# Mutating a minibinder against molybdopterin synthase

The binder covered a surface of the Sphingobium molybdopterin synthase catalytic subunit formed by helices, neighbouring loops and strands, where aromatic and aliphatic side chains lay among charged ones. The starting design was a helical minibinder of 79 residues.

Target sequence: MRVTAEDFEPGTELGQLEALPGGAVASFTGLVRDDGGLEALHLEQYPGMTQRQLEAVVAQAADRWPLLGITVIHRHGTLPVGARIVFVGTASSHRVAALESCAFLIDWLKVSAPFWKRAIRADGTGEWVDAHQADDARAAAWRPD

Starting binder sequence: MSEEDRENAEYRLRLAPAMARLYRKLDRMIKAGVPLRTVRRILWAELQIIFSSANESEQDIVVEANERLAARIRKLAAQ

In silico complex, binder last:
């Protein structure tokens, strides 16, 4: 897993997970969405800390579900509309484990991962983007209290 | 108890007052109406300072502290 400025190929990452002897693979690719006027999304990480927190949540997923492989890639920097932001892939011998762990990681990335985001619009305005309330509820549902 | 376990326990004790101070600062900001995204940025910026001066074992402890504090902040903002 990695935090990187470089683009990635979901098909390559998916193929590596499919090579594992589990039979179930789940994946998600997040893209910068055009919401009418958006040119780019700028994402910043916290050097070292963002990567370490990603490693910790991947370890949590590996403890919680019987996984054979986990791939998480999250980009940083200025990403134009349509660019890939994030890939999550999970492999298991159990369908539910692959699906649930993938959803758990996606929800954590949307809500808890230490990135901050700024929309860059055609009119030159920028604004910081926060997590959606629905994403917060889903992420909270995964946490043991 | 191993030497590493003892050193980590000592670090957790040293870290706890800084986390408590940070929590109170963020709590005041939330109660004053500061948007959650701004509160989170301040949380992460302050934790990055602590993280960058910590060794590898201590960095895992800082990551645990961030997760707990972020959860408390979300819970507080929902009230």
């Amino acid at each position: 897993m990695r935090v990187t400025a470089e683009d990635f190929e979901p098909g390559t990452e998916l193929g590596q997970l499919e090579a594992l002897p589990g039979g179930a693979v789940a994946s998600f690719t997040g893209l910068v969405r055009d919401d009418g006027g958006l040119e780019a999304l700028h994402l910043e990480q916290y050097p070292g800390m963002t990567q370490r927190q990603l490693e910790a949540v991947v370890a949590q997923a590996a403890d919680r579900w019987p996984l054979l492989g986990i791939t998480v890639i999250h980009r940083h920097g200025t990403l134009p509309v349509g660019a890939r932001i994030v890939f999550v892939g999970t492999a298991s011998s159990h369908r539910v484990a692959a699906l649930e762990s993938c959803a758990f990681l996606i929800d954590w990335l949307k809500v808890s991962a230490p990135f901050w985001k700024r929309a860059i619009r055609a009119d030159g305005t920028g604004e910081w983007v926060d997590a959606h309330q629905a994403d917060d509820a889903r992420a909270a549902a995964w946490r043991p209290d | 108890m191993s030497e590493e376990d003892r050193e980590n326990a000592e670090y957790r004790l040293r870290l706890a007052p800084a986390m408590a101070r940070l929590y109170r600062k963020l709590d005041r900001m939330i109660k004053a109406g500061v948007p959650l995204r701004t509160v989170r940025r301040i949380l992460w910026a302050e934790l990055q300072i602590i993280f960058s001066s910590a060794n590898e074992s201590e960095q895992d402890i800082v990551v645990e502290a961030n997760e707990r504090l972020a959860a408390r902040i979300r819970k507080l903002a929902a009230q």

Binder helix 2 ran past target W128 and W116 to the stretch from Y46 to M49, while helix 3 faced target R52, Q53 and V111. All structures and binding effects here are computed estimates that only experiments could confirm. Each variant was compared with the reference, the best design up to that point, and every mutation was in the binder.

## L47->S + E56->Q

This pair was predicted to weaken binding, and no reliable pose emerged. L47 had packed against target M49, and the backbone of E56 had hydrogen-bonded to target R52. Losing a nonpolar side chain or a negative charge near that arginine could have been responsible.

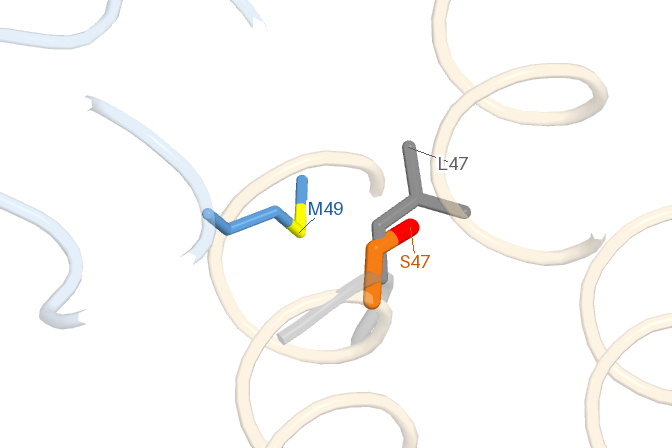
L47->S beside target M49, with the old side chain in gray, the new one in orange and target residues in blue. Only one of the repeated predictions is pictured each time, with dashes for its possible hydrogen bonds; some don't hold up in repeat predictions, and the text doesn't count them.

## R37->H + R40->L + W44->H + E56->D

Together these mutations were predicted to strengthen binding, and the variant became the reference. D56 kept the backbone hydrogen bond to target R52 and added a salt bridge, a plausible source of the gain. H37 still reached target W128 and D130, and the smaller H44 stayed against target Y46 and P114 while leaving A113. L40 gave up the salt bridges to target D130 and D136, so these appeared dispensable.

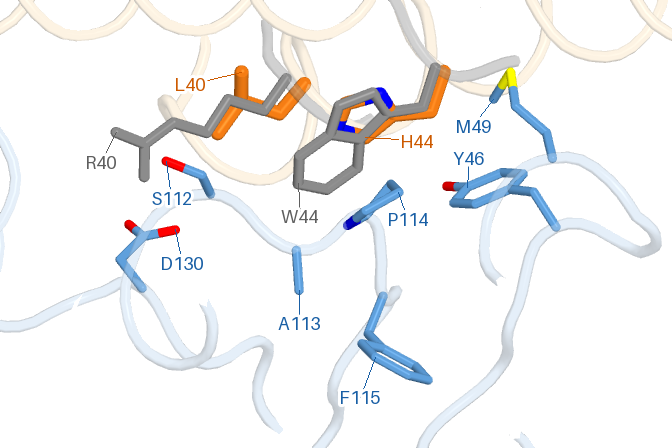
W44->H and R40->L with target Y46, A113, P114 and D130.

## E67->Y

Tyrosine here was expected to hurt. In helix 3, E67 had hydrogen-bonded to and packed against target W108, whereas Y67 rested on target S112. The rigid ring may have been unable to follow the path of the flexible glutamate.

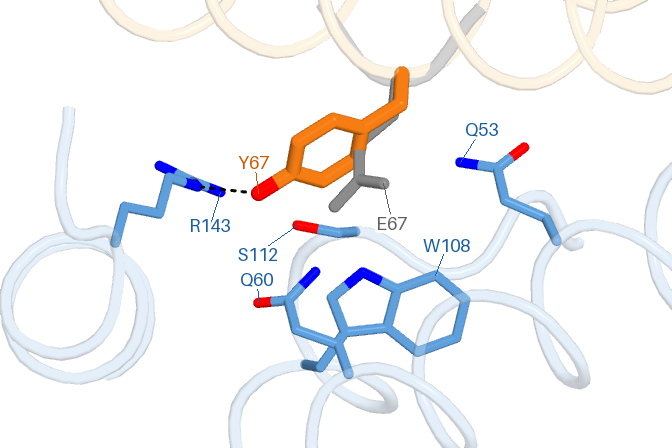
E67->Y among target Q53, Q60, W108 and S112.

## D27->R + A45->D + E67->M

The combination was predicted to stabilize the complex and replaced the reference. A45 had only grazed target Y46, but D45 packed against it and formed a hydrogen bond, as suits a carboxylate near a phenol. M67 exchanged the W108 contacts for packing on target Q53 and A56. Position 27, in helix 1, had no lasting contact before or after. The individual contributions were not separated.

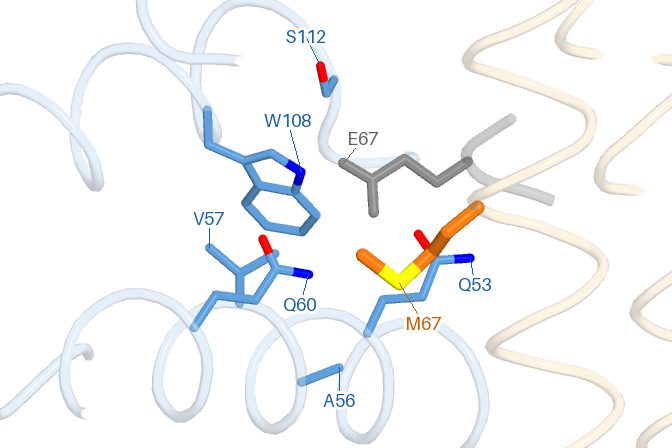
E67->M with target Q53, A56 and W108.

## R41->Y + F51->Y + V63->S + R74->E

A large loss of binding was predicted, with no trustworthy pose. In the reference, R41 lay on target W116 and W128, F51 on target G48, M49 and R52, and V63 on target R52 and Q53. R74 hydrogen-bonded to the backbone of target V111, a role poorly suited to glutamate. With changes all along the interface, no single cause could be assigned.

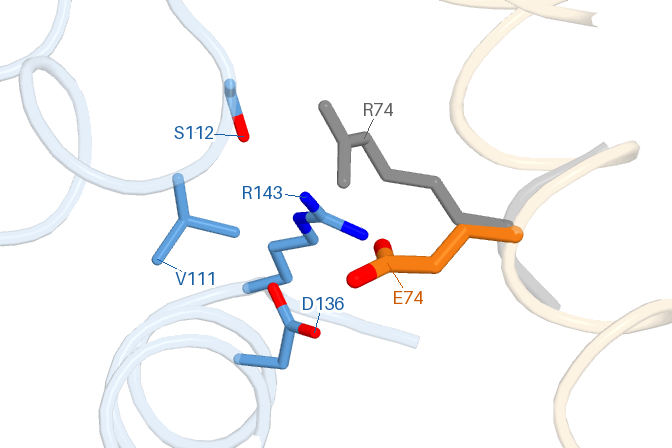
R74->E superimposed on the reference pose, near target V111, S112, D136 and R143.

## H37->N + R41->K + D45->Y + D56->N

These mutations were predicted to destabilize the complex severely. N37 lost the hydrogen bond to target D130, and K41 retained target W116 but not W128. Y45 hardly reached target Y46, while neutral N56 could not form the salt bridge to target R52. The accumulated loss of polar pairings probably mattered.

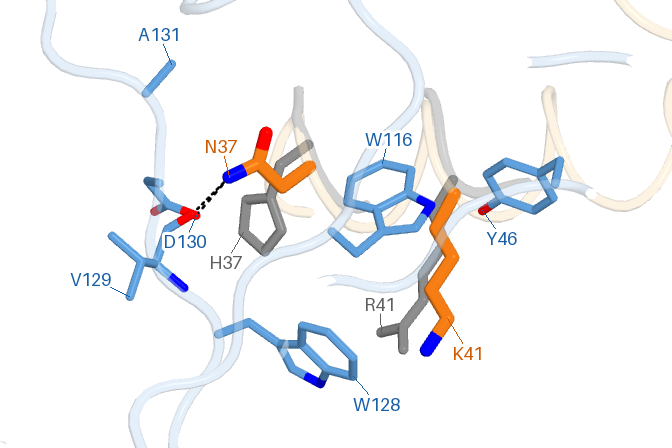
R41->K and H37->N with target W116, W128 and D130.

## H44->F + D45->E + F51->A + Q59->N

This set was expected to hurt badly, and the binder could not be placed with confidence. Alanine removed the ring that had covered target G48, M49 and R52, and asparagine shortened a side chain that had hydrogen-bonded to R52. The other mutations altered the residues lying against target Y46, so either region could have been disturbed.

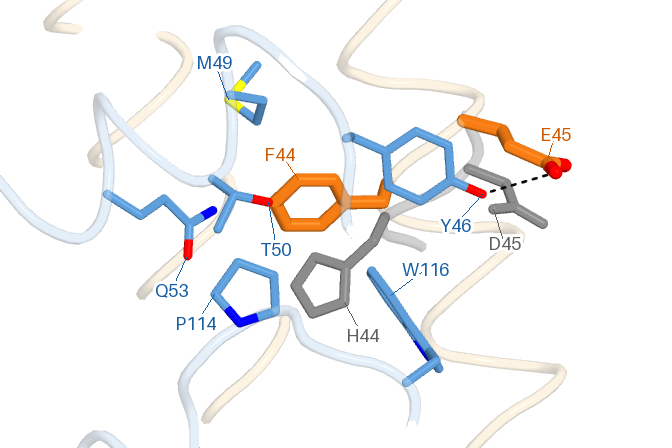
H44->F and D45->E near target Y46, P114 and W116.

## F51->Y + D56->N + V63->I + R74->H

The variant was predicted to weaken binding. Y51 kept the partners of phenylalanine, and I63 extended its packing to target M49. However, N56 lost the salt bridge to target R52, and H74 moved from target V111 to S112 and R143. Binder Q48 also lost its hydrogen bond to the backbone of target P47. The new contacts apparently did not repay these losses.

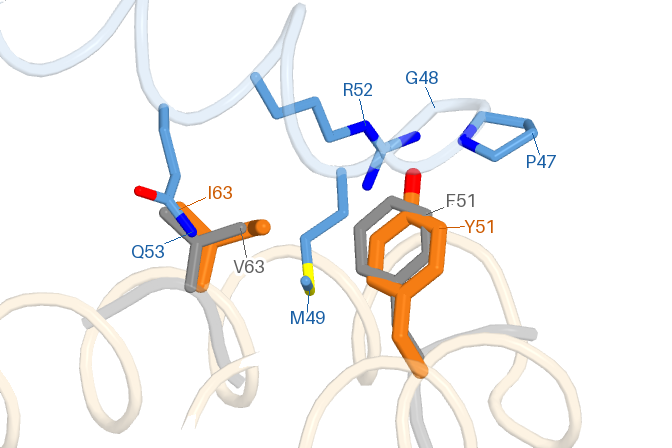
F51->Y and V63->I beside target G48, M49, R52 and Q53.

## V63->Y + M67->N

Binding was predicted to weaken sharply, and no dependable pose was found. V63 and M67, a helical turn apart, had together covered target R52, Q53 and A56. Tyrosine may have crowded that helix, while the short, polar asparagine offered less packing surface.

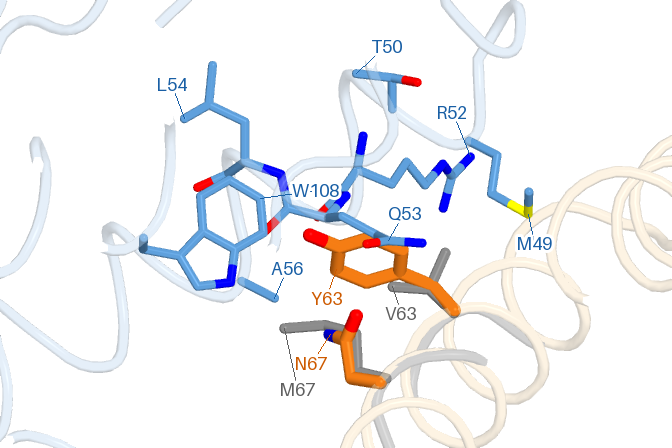
V63->Y and M67->N overlaid on the reference pose, with target R52, Q53 and A56.

## H44->W + Q48->I + D60->Q

The three mutations were predicted to destabilize the complex greatly. W44 added packing on target M49 and A113, and I48 stayed on target Y46 and M49 without the hydrogen bond to P47. Q60 lost the salt bridge to target R52 and scarcely reached it, and binder D56 lost its backbone bond to the same arginine. A looser hold on R52 was one possible explanation.

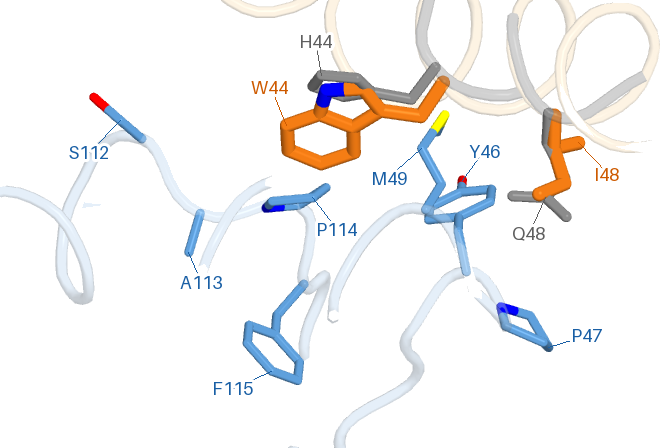
H44->W and Q48->I with target Y46, P47, M49 and P114.

## F51->R + A71->G

This pair was expected to hurt considerably and gave no credible pose. Arginine put a positive charge where the F51 ring had lain against target M49 and the positive R52. A71 had only brushed target R143, but glycine could have loosened helix 3.

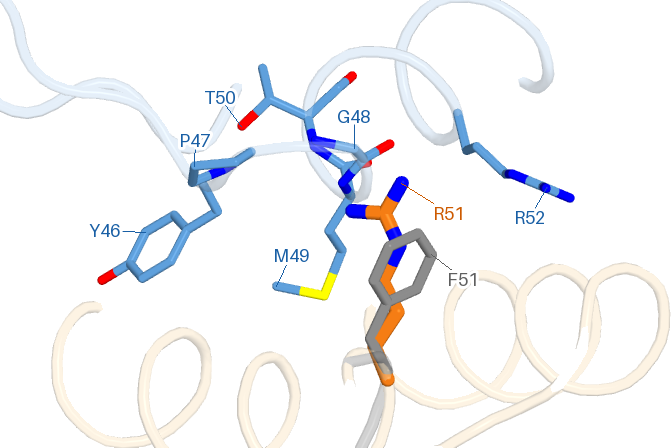
F51->R laid onto the reference pose, beside target G48, M49 and R52.

## D45->Y + V63->I

Here the mutations were predicted to weaken binding markedly. Y45 again lost the hydrogen bond and close packing with target Y46. I63 reached target M49, but binder D56 lost its salt bridge to target R52, and M67 left target A56. The larger side chains may have shifted how the helices sat.

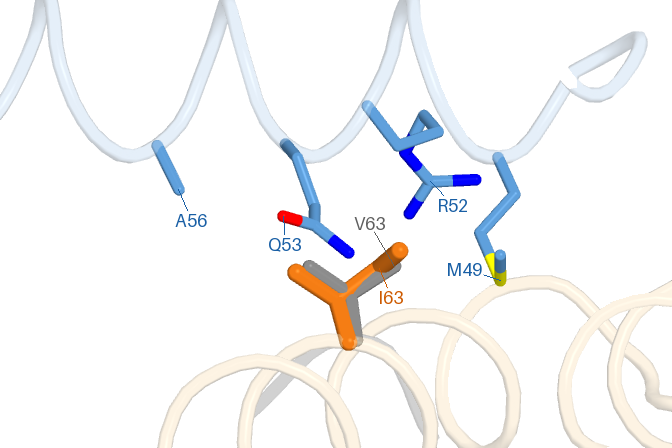
V63->I with target M49, R52, Q53 and A56.

## N66->L

This single mutation was predicted to destabilize the complex strongly. N66 in helix 3 had hydrogen-bonded to target Q53, whereas leucine packed on target M49. The pose shifted, and the distant binder residues H37, D45 and R74 lost interactions. The amide had probably helped to hold the binder in register.

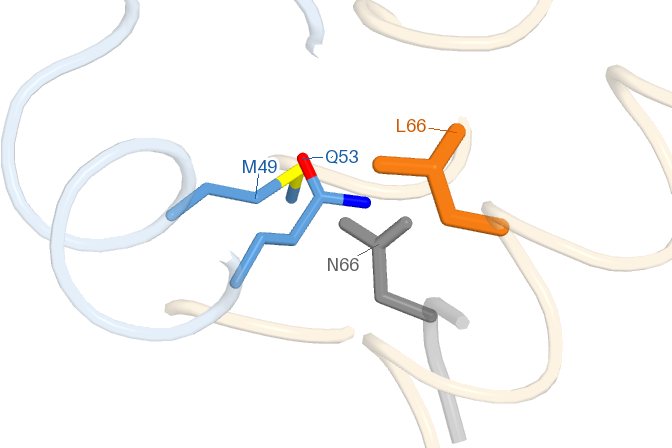
N66->L between target M49 and Q53.

## R41->N + F51->H + M67->Y

The variant was expected to hurt substantially, and its placement was unreliable. Asparagine was likely too short to lie across target W116 and W128 as R41 had. Histidine brought a more polar ring to the site by target M49, and tyrosine at 67 had already fared poorly in place of glutamate.

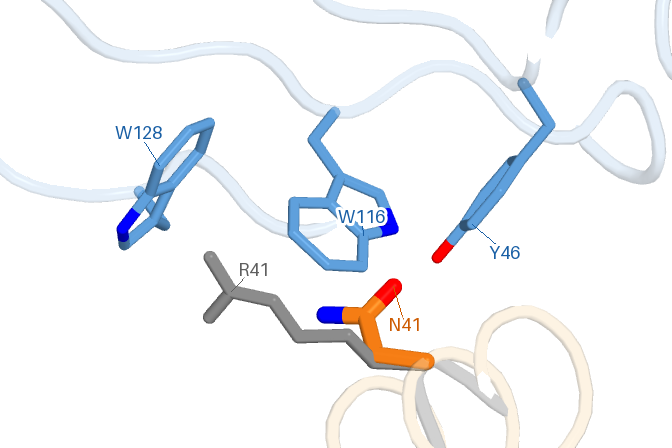
R41->N superimposed on the reference pose, near target Y46, W116 and W128.

## F51->W + D60->N

Predicted binding was essentially unchanged, and the reference was retained. W51 covered target G48, M49 and R52 just as phenylalanine had. N60 replaced the salt bridge to R52 with a hydrogen bond. At least in combination, a larger ring and a neutral partner for the arginine seemed acceptable.

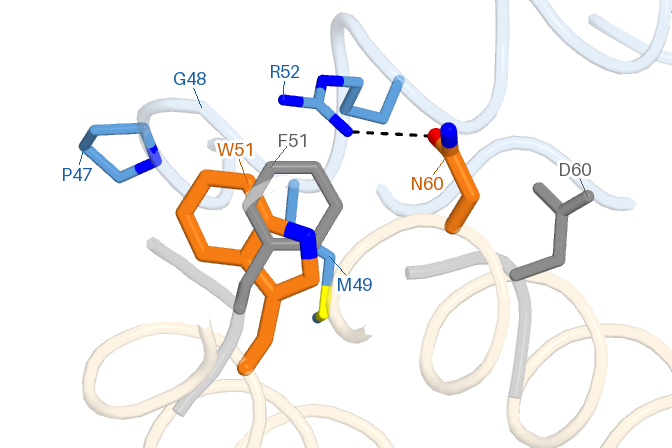
F51->W and D60->N with target G48, M49 and R52.

## D45->T + L47->K + F51->L + Q59->M

These changes were predicted to weaken binding greatly, leaving no convincing pose. They removed the carboxylate by target Y46, placed a charge by target M49, and took away both the ring and a hydrogen-bonding amide beside target R52. Any of these could have contributed.

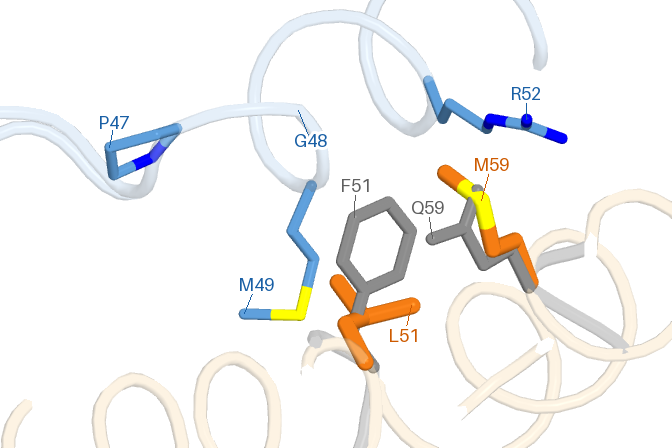
F51->L and Q59->M overlaid on the reference pose, with target G48, M49 and R52.

## Q48->K + K75->R

The pair was expected to help and became the new reference. Like glutamine, K48 packed on target Y46 and M49 and hydrogen-bonded to the backbone of P47. Position 75 made no persistent contact in either form. Binder M67 gained packing on target W108 while L47 slipped away from M49, but the contacts did not clearly explain the gain.

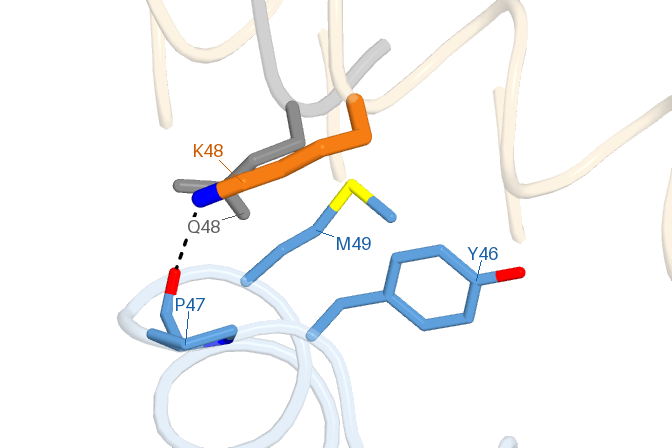
Q48->K beside target Y46, P47 and M49.

## L40->F + L47->R + D56->E

The complex was predicted to be heavily destabilized, with no reliable pose. L40 and L47 had only skimmed target W116 and M49, respectively, and larger residues may not have fitted. Glutamate at 56 had also lacked the salt bridge to target R52 in the starting design.

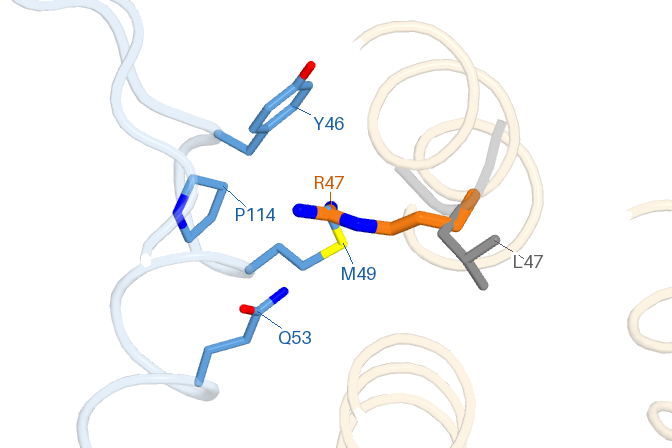
L47->R laid onto the reference pose, near target Y46, M49 and Q53.

## K48->F

Phenylalanine was predicted to strengthen binding, and the mutation was kept. F48 gave up the hydrogen bond to the backbone of target P47 and packed against Y46, P47 and M49 together. A flat, nonpolar ring probably matched this aromatic and aliphatic patch better than lysine did.

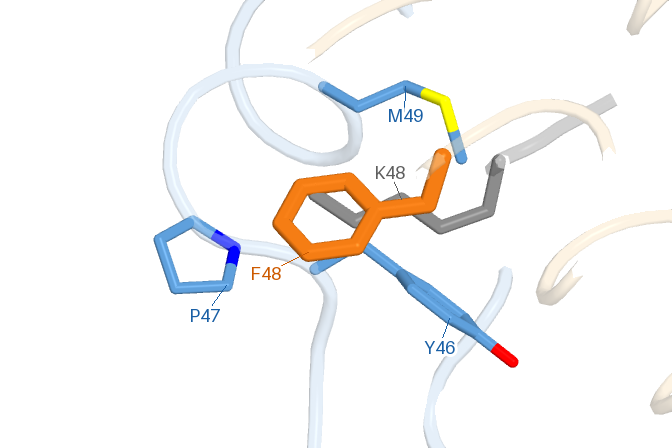
K48->F with target Y46, P47 and M49.

## The resulting design

The K48->F variant was the best overall, with a confidently modelled interface and far stronger predicted binding than the start. It carried D27->R + R37->H + R40->L + W44->H + A45->D + Q48->F + E56->D + E67->M + K75->R.

Final binder sequence: MSEEDRENAEYRLRLAPAMARLYRKLRRMIKAGVPLHTVLRILHDELFIIFSSANDSEQDIVVEANMRLAARIRRLAAQ

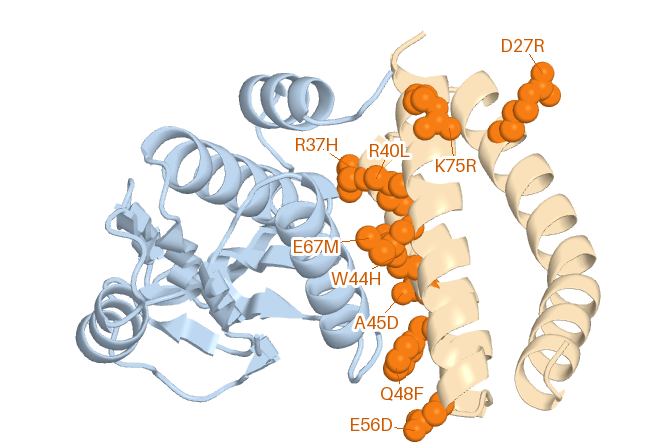
The whole final complex, with the target in pale blue, the binder in pale orange and side chains that differ from the start as orange spheres.

## What the predictions favored

Around target Y46 to M49, the predictions favored aromatic rings at binder positions 48 and 51, with phenylalanine at 48 supported by a single mutation. D45 supplied a hydrogen bond to target Y46, and H44 packed against target Y46, P114 and W116.

Target R52 was best served by acidic and polar partners: salt bridges from binder D56 and D60 and a hydrogen bond from Q59, although asparagine at 60 was tolerated alongside W51. Compact V63 and flexible M67 covered the adjoining target helix, with M67 also reaching target W108. At the edges, binder H37 bonded to target D130, R41 paired with target E44 and lay on W116, and R74 bonded to the backbone of target V111.

Single mutations argued against leucine in place of binder N66 and tyrosine at 67. Less certainly, because they came with other changes, the predictions disfavored non-aromatic residues or histidine at 51, tyrosine at 45, larger residues at 63, and replacing R41 or D56.